# Fitting a nanobody to a BrnT family toxin

The surface this nanobody covers is a short strand and its flanking loops, rich in aromatic residues, beside helical segments bearing several glutamates. It belongs to the target, a BrnT family toxin from Planctomycetota, whose sequence here may represent a single domain.

Target sequence: MIQQGRPVASFSELIGVPFYFYQWDNENEQHVAEHGITSEEFEEVVSDPVETQQSQSSGRPMAFGYTASGKYLACVYEFLDDVTVYPITAYEVED

Starting nanobody: QVQLVESGGGLVQAGGSLRLSCAASRRDFSIYNMAWFRQAPGKEREFVAKIYWSSGTTTYGDSVKGRFTISRDKGKNTVYLQMDSLKPEDTAVYYCAAVVYFSSSGNWYSLPYWGQGTQVTVSS

Here is the predicted structure of the unmutated complex.
């Protein structure tokens, strides 16, 4: 047990199901918007994906899933830490 | 910097209701979303509810669907958790979290923040 330097267990360590915070900025928000995808749609997919894999071109994590509106997306992201995701890009995919 | 202050916790009998509030201590920033989590003794921290600030879209954890309602007052930078039909297993420390926008020179980014937690105890 650690009393100083307070390493409160990270969010992902405390729950068995990943829950991520997403760090958006004008660059990554613009990247997904160019494909007609909102930050909320991105988060819908990454927080409850049908499938995950690594991107062939970059090796980054990649999540596939449906938005509430029925779009099937591929979402590419990086982990900034155990509980924080940096969105990279997303695009709609034919299923 | 950004401080989140939870209130409304306390002791309540099973079947009762409680309303939690979480206010950002400053008004000079923009909120992307706010959320509630909880942690009972000996258990892992559990997602309870989230609300997106602009759209008002909500998401709930399975264990609280139908009993808890998250809402917001944008003018007060405050999120609420209405907890109805409370059970002893709802006993936990409830934590508020927020993702907040910052901007500088035409660029913006978001960062997450946690509150200190408020105790809710449901007696049988």

All structures and binding effects described here are computed, and none has been measured. Residues are numbered sequentially along each chain, without an antibody numbering scheme. Each candidate makes replacements in the parent, the best design so far, within the binder's three recognition loops, CDR1 to CDR3.

## 1. Ser110His

Binder Ser110, in CDR3, hydrogen-bonds to the backbone of target Tyr22 and Trp24. What does Ser110His do?

It is predicted to weaken binding, and the parent stays. The candidate has no reliable binding pose, possibly because a ring fits poorly so close to the target backbone.

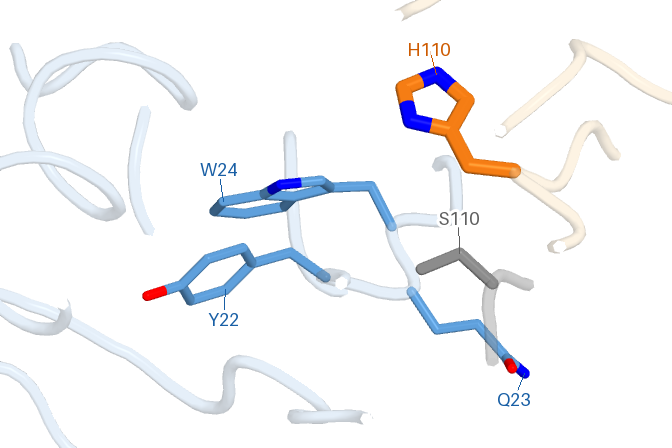
Ser110His is shown with target Tyr22, Gln23 and Trp24, the old side chain gray, the new one orange and target residues blue. The close-ups each come from a single predicted structure, whose polar contacts are dashed; the description keeps to bonds found in a majority of the models.

## 2. Thr57Asn/Tyr109Lys

Thr57 in CDR2 grazes target Glu40, while Tyr109 in CDR3 rests against target Asp25. How does Thr57Asn/Tyr109Lys fare?

The pair is predicted to be beneficial and becomes the parent. Asn57 hydrogen-bonds to Glu40, Lys109 keeps the Asp25 contact, and binder Lys50 now meets target Phe19. Either the new bond or a positive charge near an aspartate could explain the gain.

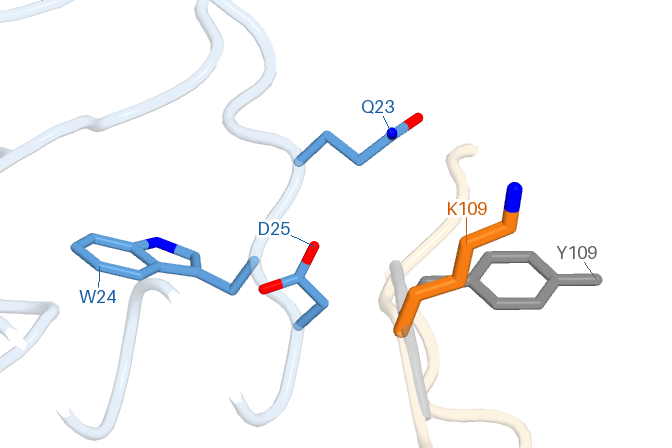
Tyr109Lys appears with target Gln23, Trp24 and Asp25.

## 3. Asn107Leu/Pro112Gln

In CDR3, Asn107 touches and hydrogen-bonds to target Asn26, and Pro112 lies against target Phe21. What follows from Asn107Leu/Pro112Gln?

This candidate is expected to reduce affinity and is dropped. Gln112 still meets Phe21, but Leu107 hardly reaches Asn26. Losing the hydrogen bond may matter, as may losing proline's rigidity.

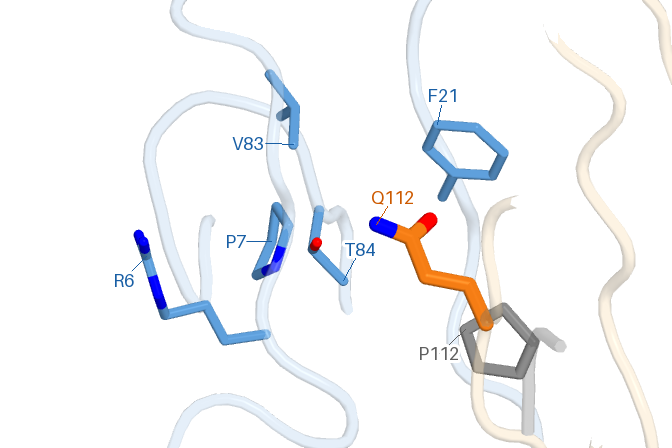
Pro112Gln appears with target Arg6, Pro7, Phe21, Val83 and Thr84.

## 4. Asn57Lys/Ser110Gln

Binder Asn57 hydrogen-bonds to target Glu40, and Ser110 to the backbone of target Tyr22 and Trp24. What happens when Asn57Lys/Ser110Gln lengthens both side chains?

The change is predicted to destabilize the complex greatly, so the parent stands. No dependable pose emerges. Longer side chains may overshoot these close partners, though neither replacement can be blamed alone.

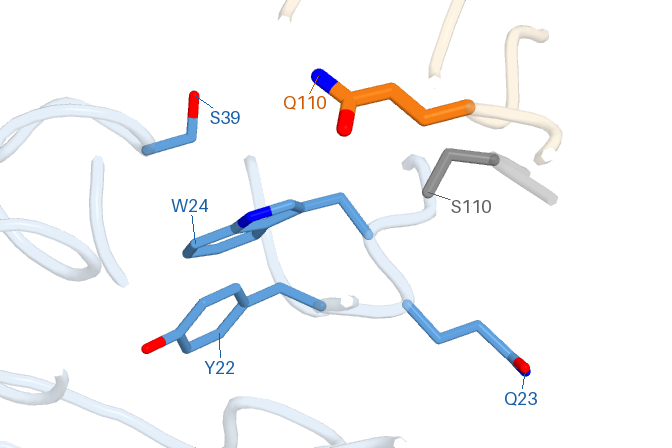
Ser110Gln is drawn with target Tyr22, Gln23, Trp24 and Ser39.

## 5. Val99Ala

Val99 in CDR3 is one of several binder residues around target Phe21. What is the effect of Val99Ala?

This replacement is predicted to be strongly deleterious and is not kept. The binder cannot be placed with confidence. Removing two methyl groups probably leaves a gap in the hydrophobic packing around the ring.

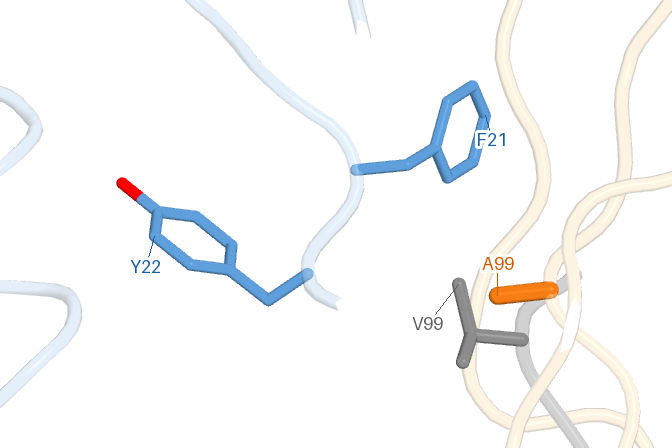
Val99Ala is shown with target Phe21 and Tyr22.

## 6. Ser55Gly/Leu111Ile

Ser55 in CDR2 hydrogen-bonds to target Glu40, while Leu111 in CDR3 only brushes target Gln23. How does Ser55Gly/Leu111Ile compare with the parent?

It is predicted to weaken binding sharply and is discarded. Its pose is uncertain. Glycine lacks the hydroxyl that meets Glu40, a plausible cost, although isoleucine could also alter the shape of CDR3.

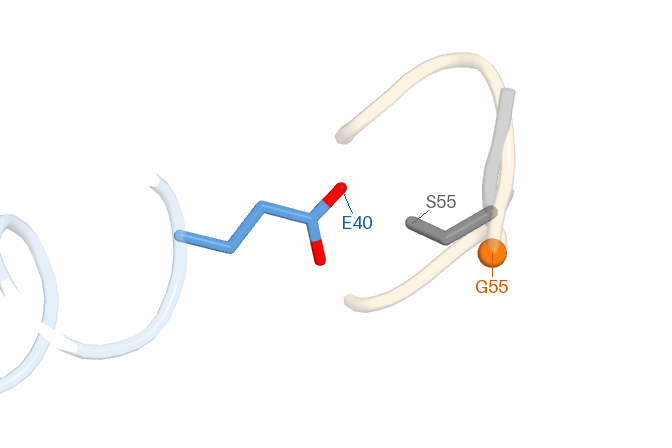
Ser55Gly appears with target Glu40.

## 7. Gly106Ser

Gly106 in CDR3 makes only glancing contact with target Asn26. What does adding a side chain through Gly106Ser do?

It is expected to enhance affinity greatly, and this candidate becomes the parent. Ser106 forms a backbone hydrogen bond with Asn26. Elsewhere, binder Phe37, Phe47 and Lys50 leave target Phe19, while framework residues Phe37 and Arg45 settle against target Tyr20, Arg45 adding a backbone hydrogen bond. Replacing flexible glycine may steady the loop, though the local contact does not explain the framework changes.

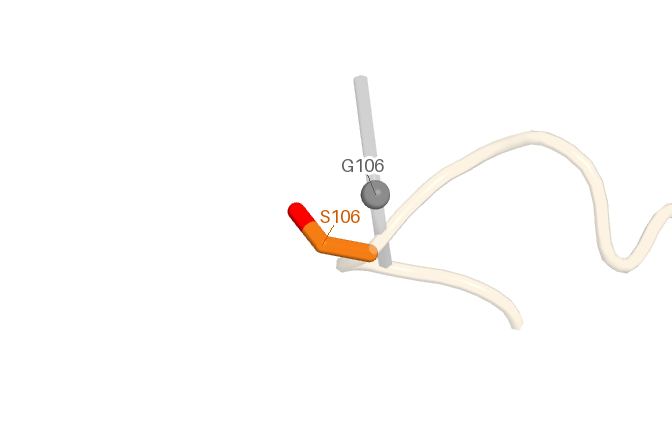
Gly106Ser is shown with no target residue close enough to be drawn.

## 8. Tyr52Ile/Val99Leu

Tyr52 in CDR2 lies against target Glu40 and Glu43, hydrogen-bonding to the latter, and binder Val99 touches target Phe21. What comes of Tyr52Ile/Val99Leu?

Together they are predicted to destabilize the complex severely, and neither is kept. No trustworthy pose results. Isoleucine cannot supply tyrosine's hydrogen bond, and leucine may crowd Phe21.

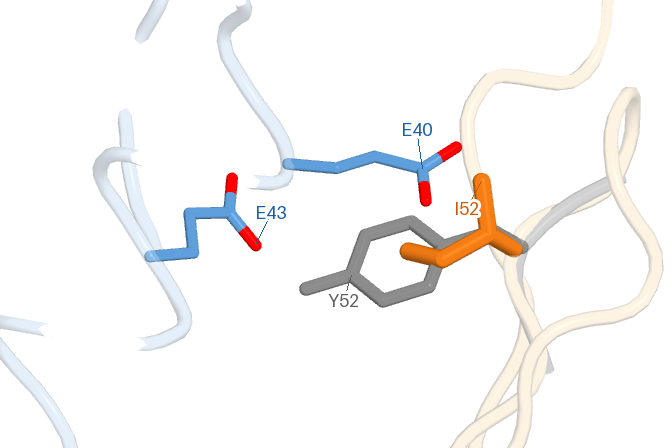
Tyr52Ile, laid onto the parent's pose, appears with target Glu40 and Glu43.

## 9. Ser55Pro/Lys109Tyr

Binder Ser55 hydrogen-bonds to target Glu40, and Lys109 sits against target Asp25. How does Ser55Pro/Lys109Tyr, which restores the starting tyrosine, perform?

It is expected to reduce affinity substantially, leaving the parent in place. The binding geometry is unresolved. Proline removes a hydroxyl and constrains the backbone, while tyrosine removes a positive charge; either could contribute.

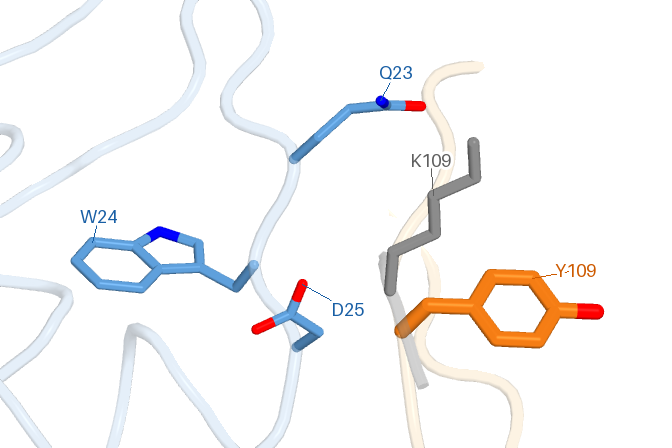
Lys109Tyr is drawn with target Gln23, Trp24 and Asp25.

## 10. Asn107Gln/Ser110Thr

In this parent, Asn107 only skims target Asn26, while Ser110 still bonds to the backbone of target Tyr22 and Trp24. What does Asn107Gln/Ser110Thr bring?

The pair is predicted to strengthen binding and is carried forward. Gln107 hydrogen-bonds to Asn26, Thr110 preserves serine's bonds, and binder Trp108 gains a backbone hydrogen bond with Asn26. The longer amide may reach better while threonine retains a compact hydroxyl, but their contributions cannot be separated.

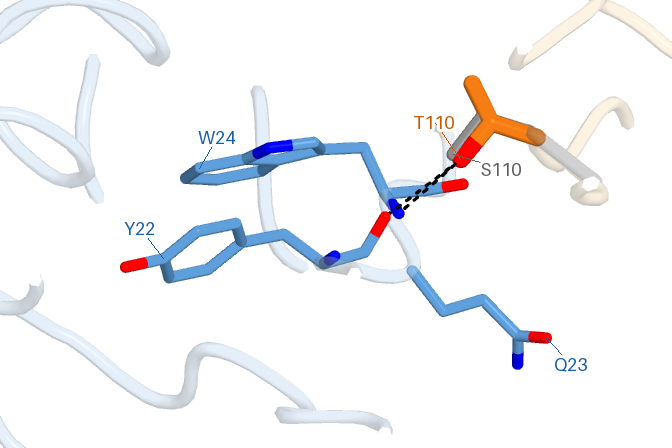
Ser110Thr appears with target Tyr22, Gln23 and Trp24.

## 11. Thr110Phe/Pro112Tyr

Binder Thr110 bonds to the backbone of target Tyr22 and Trp24, and Pro112 contacts target Phe21. What happens with two aromatic replacements, Thr110Phe/Pro112Tyr?

They are predicted to be highly deleterious and are rejected. Phe110 rests against Trp24 and keeps the backbone-to-backbone bond, but the hydroxyl's bonds vanish, and Tyr112 finds no steady partner. The pose shifts, separating binder Tyr32 from Trp24, and binder Ala97 and Val99 from Phe21. The rings seem too bulky for the parent's arrangement.

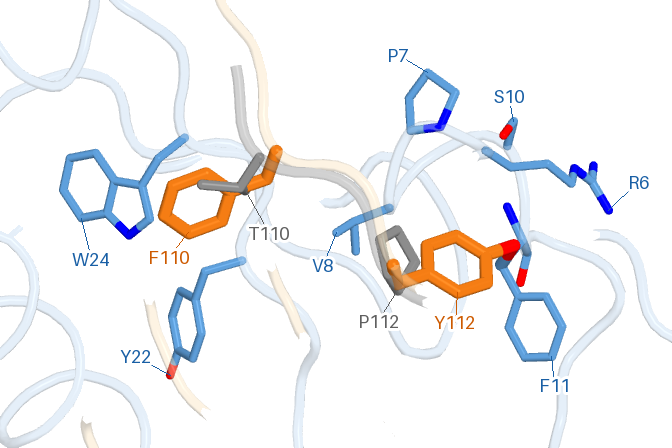
Thr110Phe/Pro112Tyr is shown with target Arg6, Pro7, Val8, Ser10, Phe11, Tyr22 and Trp24, the parent laid onto the new pose.

## 12. Tyr52Phe

Binder Tyr52 contacts target Glu40 and Glu43 and hydrogen-bonds to Glu43. What does Tyr52Phe, which removes only the hydroxyl, do?

It is predicted to weaken binding greatly, so tyrosine stays. Phe52 still touches both glutamates but makes no hydrogen bond. This suggests that the bond to Glu43 supplies much of the position's value.

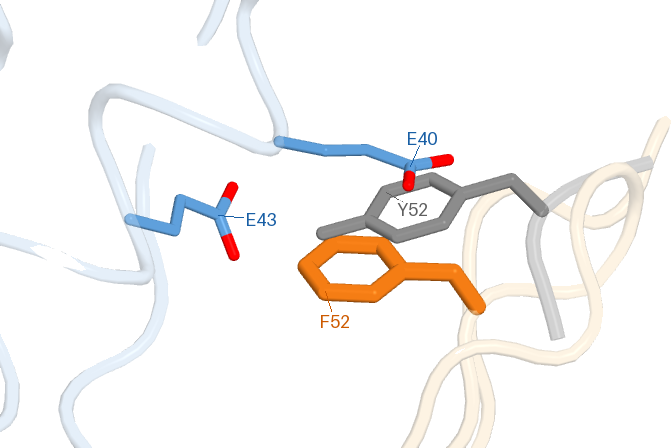
Tyr52Phe appears with target Glu40 and Glu43.

## 13. Asn57Lys/Lys109Met

Binder Asn57 hydrogen-bonds to target Glu40, and Lys109 adjoins target Asp25. What if Asn57Lys/Lys109Met moves a positive charge from CDR3 to CDR2?

The move is expected to reduce affinity markedly and is not retained. Lys57 trades the Glu40 bond for a salt bridge with target Glu44, Met109 contacts target Gln23 and Asp25, and binder Lys50 regains target Phe19. These contacts apparently cannot offset losing the Glu40 bond, the charge near Asp25, or both.

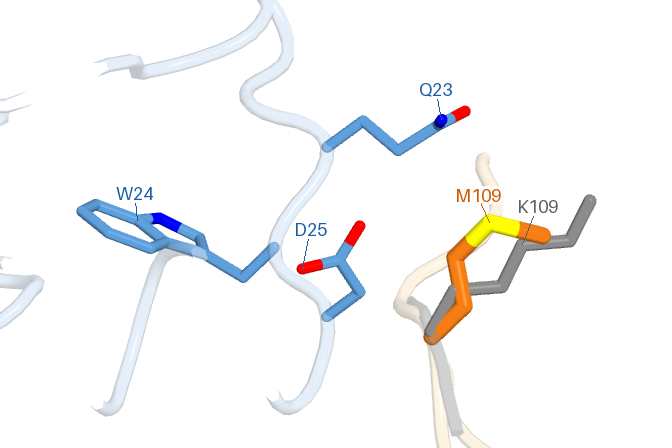
Lys109Met is shown with target Gln23, Trp24 and Asp25.

## 14. Tyr52Ala

The ring of binder Tyr52 spans target Glu40 and Glu43, with its hydroxyl bonded to Glu43. How does the much smaller Tyr52Ala fare?

Alanine is predicted to destabilize the complex greatly, and the parent remains. No credible pose is found, probably because both the packing and the hydrogen bond are removed.

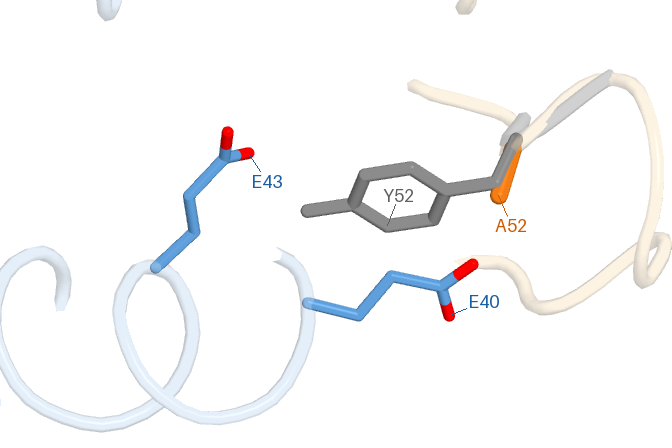
Tyr52Ala, laid onto the parent's pose, is drawn with target Glu40 and Glu43.

## 15. Tyr32Leu/Tyr52Asn

Tyr32 in CDR1 contacts target Trp24, Ser39 and Glu43, hydrogen-bonding to the last two. Binder Tyr52 also bonds to Glu43 and touches target Glu40. What follows from Tyr32Leu/Tyr52Asn?

The candidate is predicted to be strongly deleterious and is set aside. It has no well-defined pose. Leucine's side chain cannot hydrogen-bond, and asparagine may be too short to stand in for tyrosine.

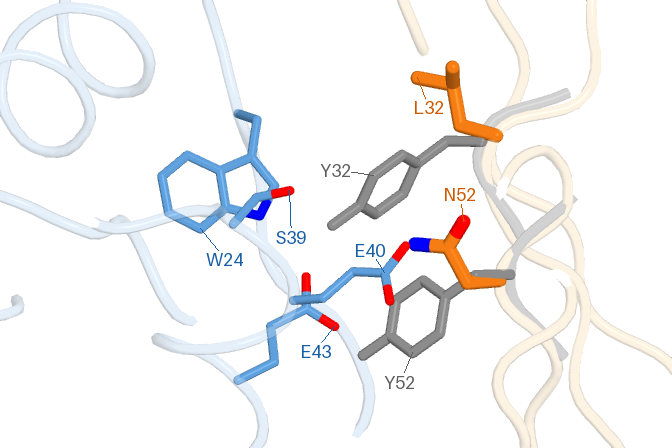
Tyr32Leu/Tyr52Asn, laid onto the parent's pose, appears with target Trp24, Ser39, Glu40 and Glu43.

## 16. Ser106Ala/Leu111Ile

In the current parent, Ser106 only grazes target Asn26, and Leu111 brushes target Gln23. What does Ser106Ala/Leu111Ile do?

It is predicted to be roughly neutral, and the parent is kept. Ala106 retains a faint Asn26 contact, while Ile111 has no consistent partner. The earlier gain at position 106 may therefore owe more to replacing glycine than to adding a hydroxyl. Tolerance of isoleucine also points to Ser55Gly as the likelier cost in candidate 6.

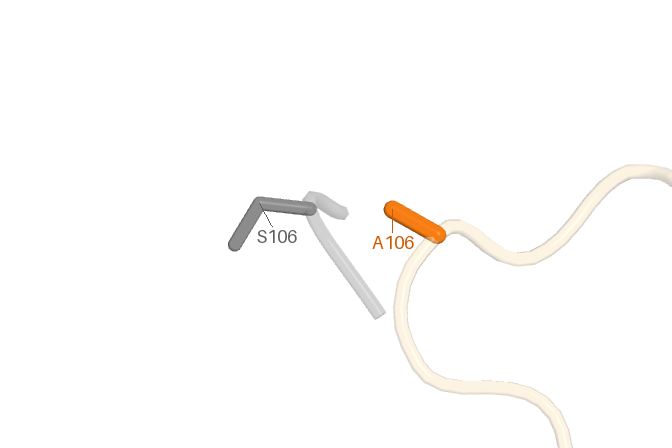
Ser106Ala is shown with no target residue near enough to be drawn.

## 17. Tyr32Trp/Asn33Asp

Binder Tyr32 touches target Trp24 and hydrogen-bonds to target Ser39 and Glu43; its CDR1 neighbour Asn33 just reaches Glu43. How does Tyr32Trp/Asn33Asp fare?

The pair is predicted to weaken binding severely and is dropped. In a shifted pose, Trp32 contacts target Ser39, Glu40 and Glu43, keeping the Glu43 bond but losing the Ser39 bond and Trp24 contact. Binder Lys109 and Thr110 gain packing against target Gln23 and Trp24, respectively. Asp33 places a negative charge near Glu43, so repulsion, the larger ring or both may be responsible.

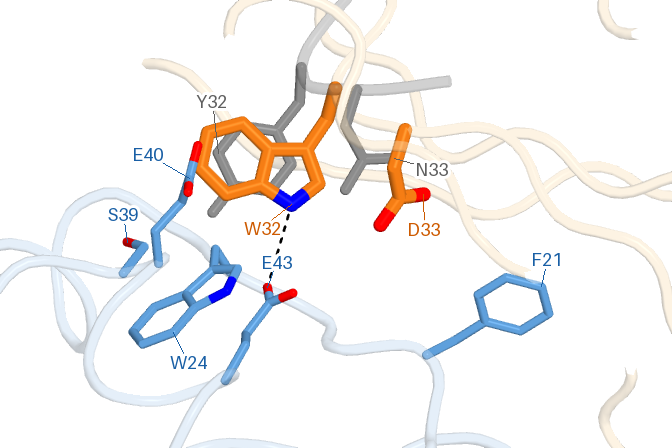
Tyr32Trp/Asn33Asp appears with target Phe21, Trp24, Ser39, Glu40 and Glu43.

## The resulting design

Candidate 10 is the best overall. It carries Thr57Asn/Gly106Ser/Asn107Gln/Tyr109Lys/Ser110Thr, a combination expected to enhance affinity greatly over the starting nanobody.

Final sequence: QVQLVESGGGLVQAGGSLRLSCAASRRDFSIYNMAWFRQAPGKEREFVAKIYWSSGNTTYGDSVKGRFTISRDKGKNTVYLQMDSLKPEDTAVYYCAAVVYFSSSSQWKTLPYWGQGTQVTVSS

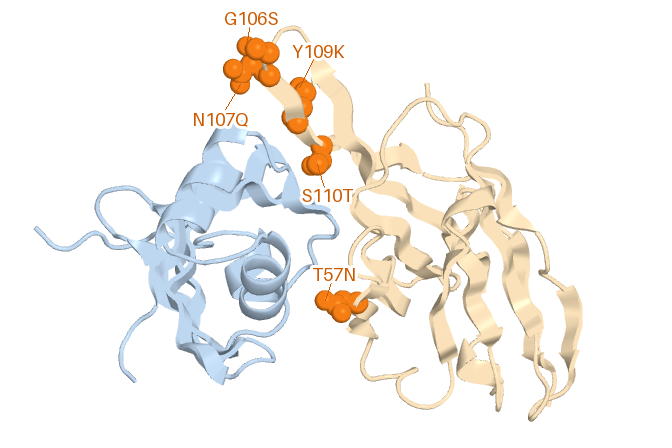
The whole final complex shows the target in pale blue and the binder in pale orange, with side chains that differ from the start as orange spheres.

## What this target wants from a binder

At target Glu40 and Glu43, the predictions favor well-placed hydrogen-bond donors: binder Tyr32, Tyr52, Ser55 and Asn57, alongside the Lys50 salt bridge. The evidence is clearest for Tyr52, where even phenylalanine falls far short.

Along target residues 22 to 26, they favor a CDR3 that bonds to the backbone, with a small hydroxyl-bearing side chain at 110 and a small residue other than glycine at 106. An amide at 107 and lysine at 109 also appear suitable, although that evidence comes from paired replacements.

Around target Phe21, the modelled interface uses hydrophobic packing from binder Ala97, Val99, Pro112 and Trp114, and alanine at 99 seems too small. Binder Trp108 covers target Trp24 to Asn26 and Glu29, while framework Phe37 and Arg45 meet target Tyr20, but no candidate tests these three binder positions.

The predictions argue against bulky side chains at binder position 110, against removing the donors that face the glutamates and, more tentatively, against placing a negative charge beside target Glu43.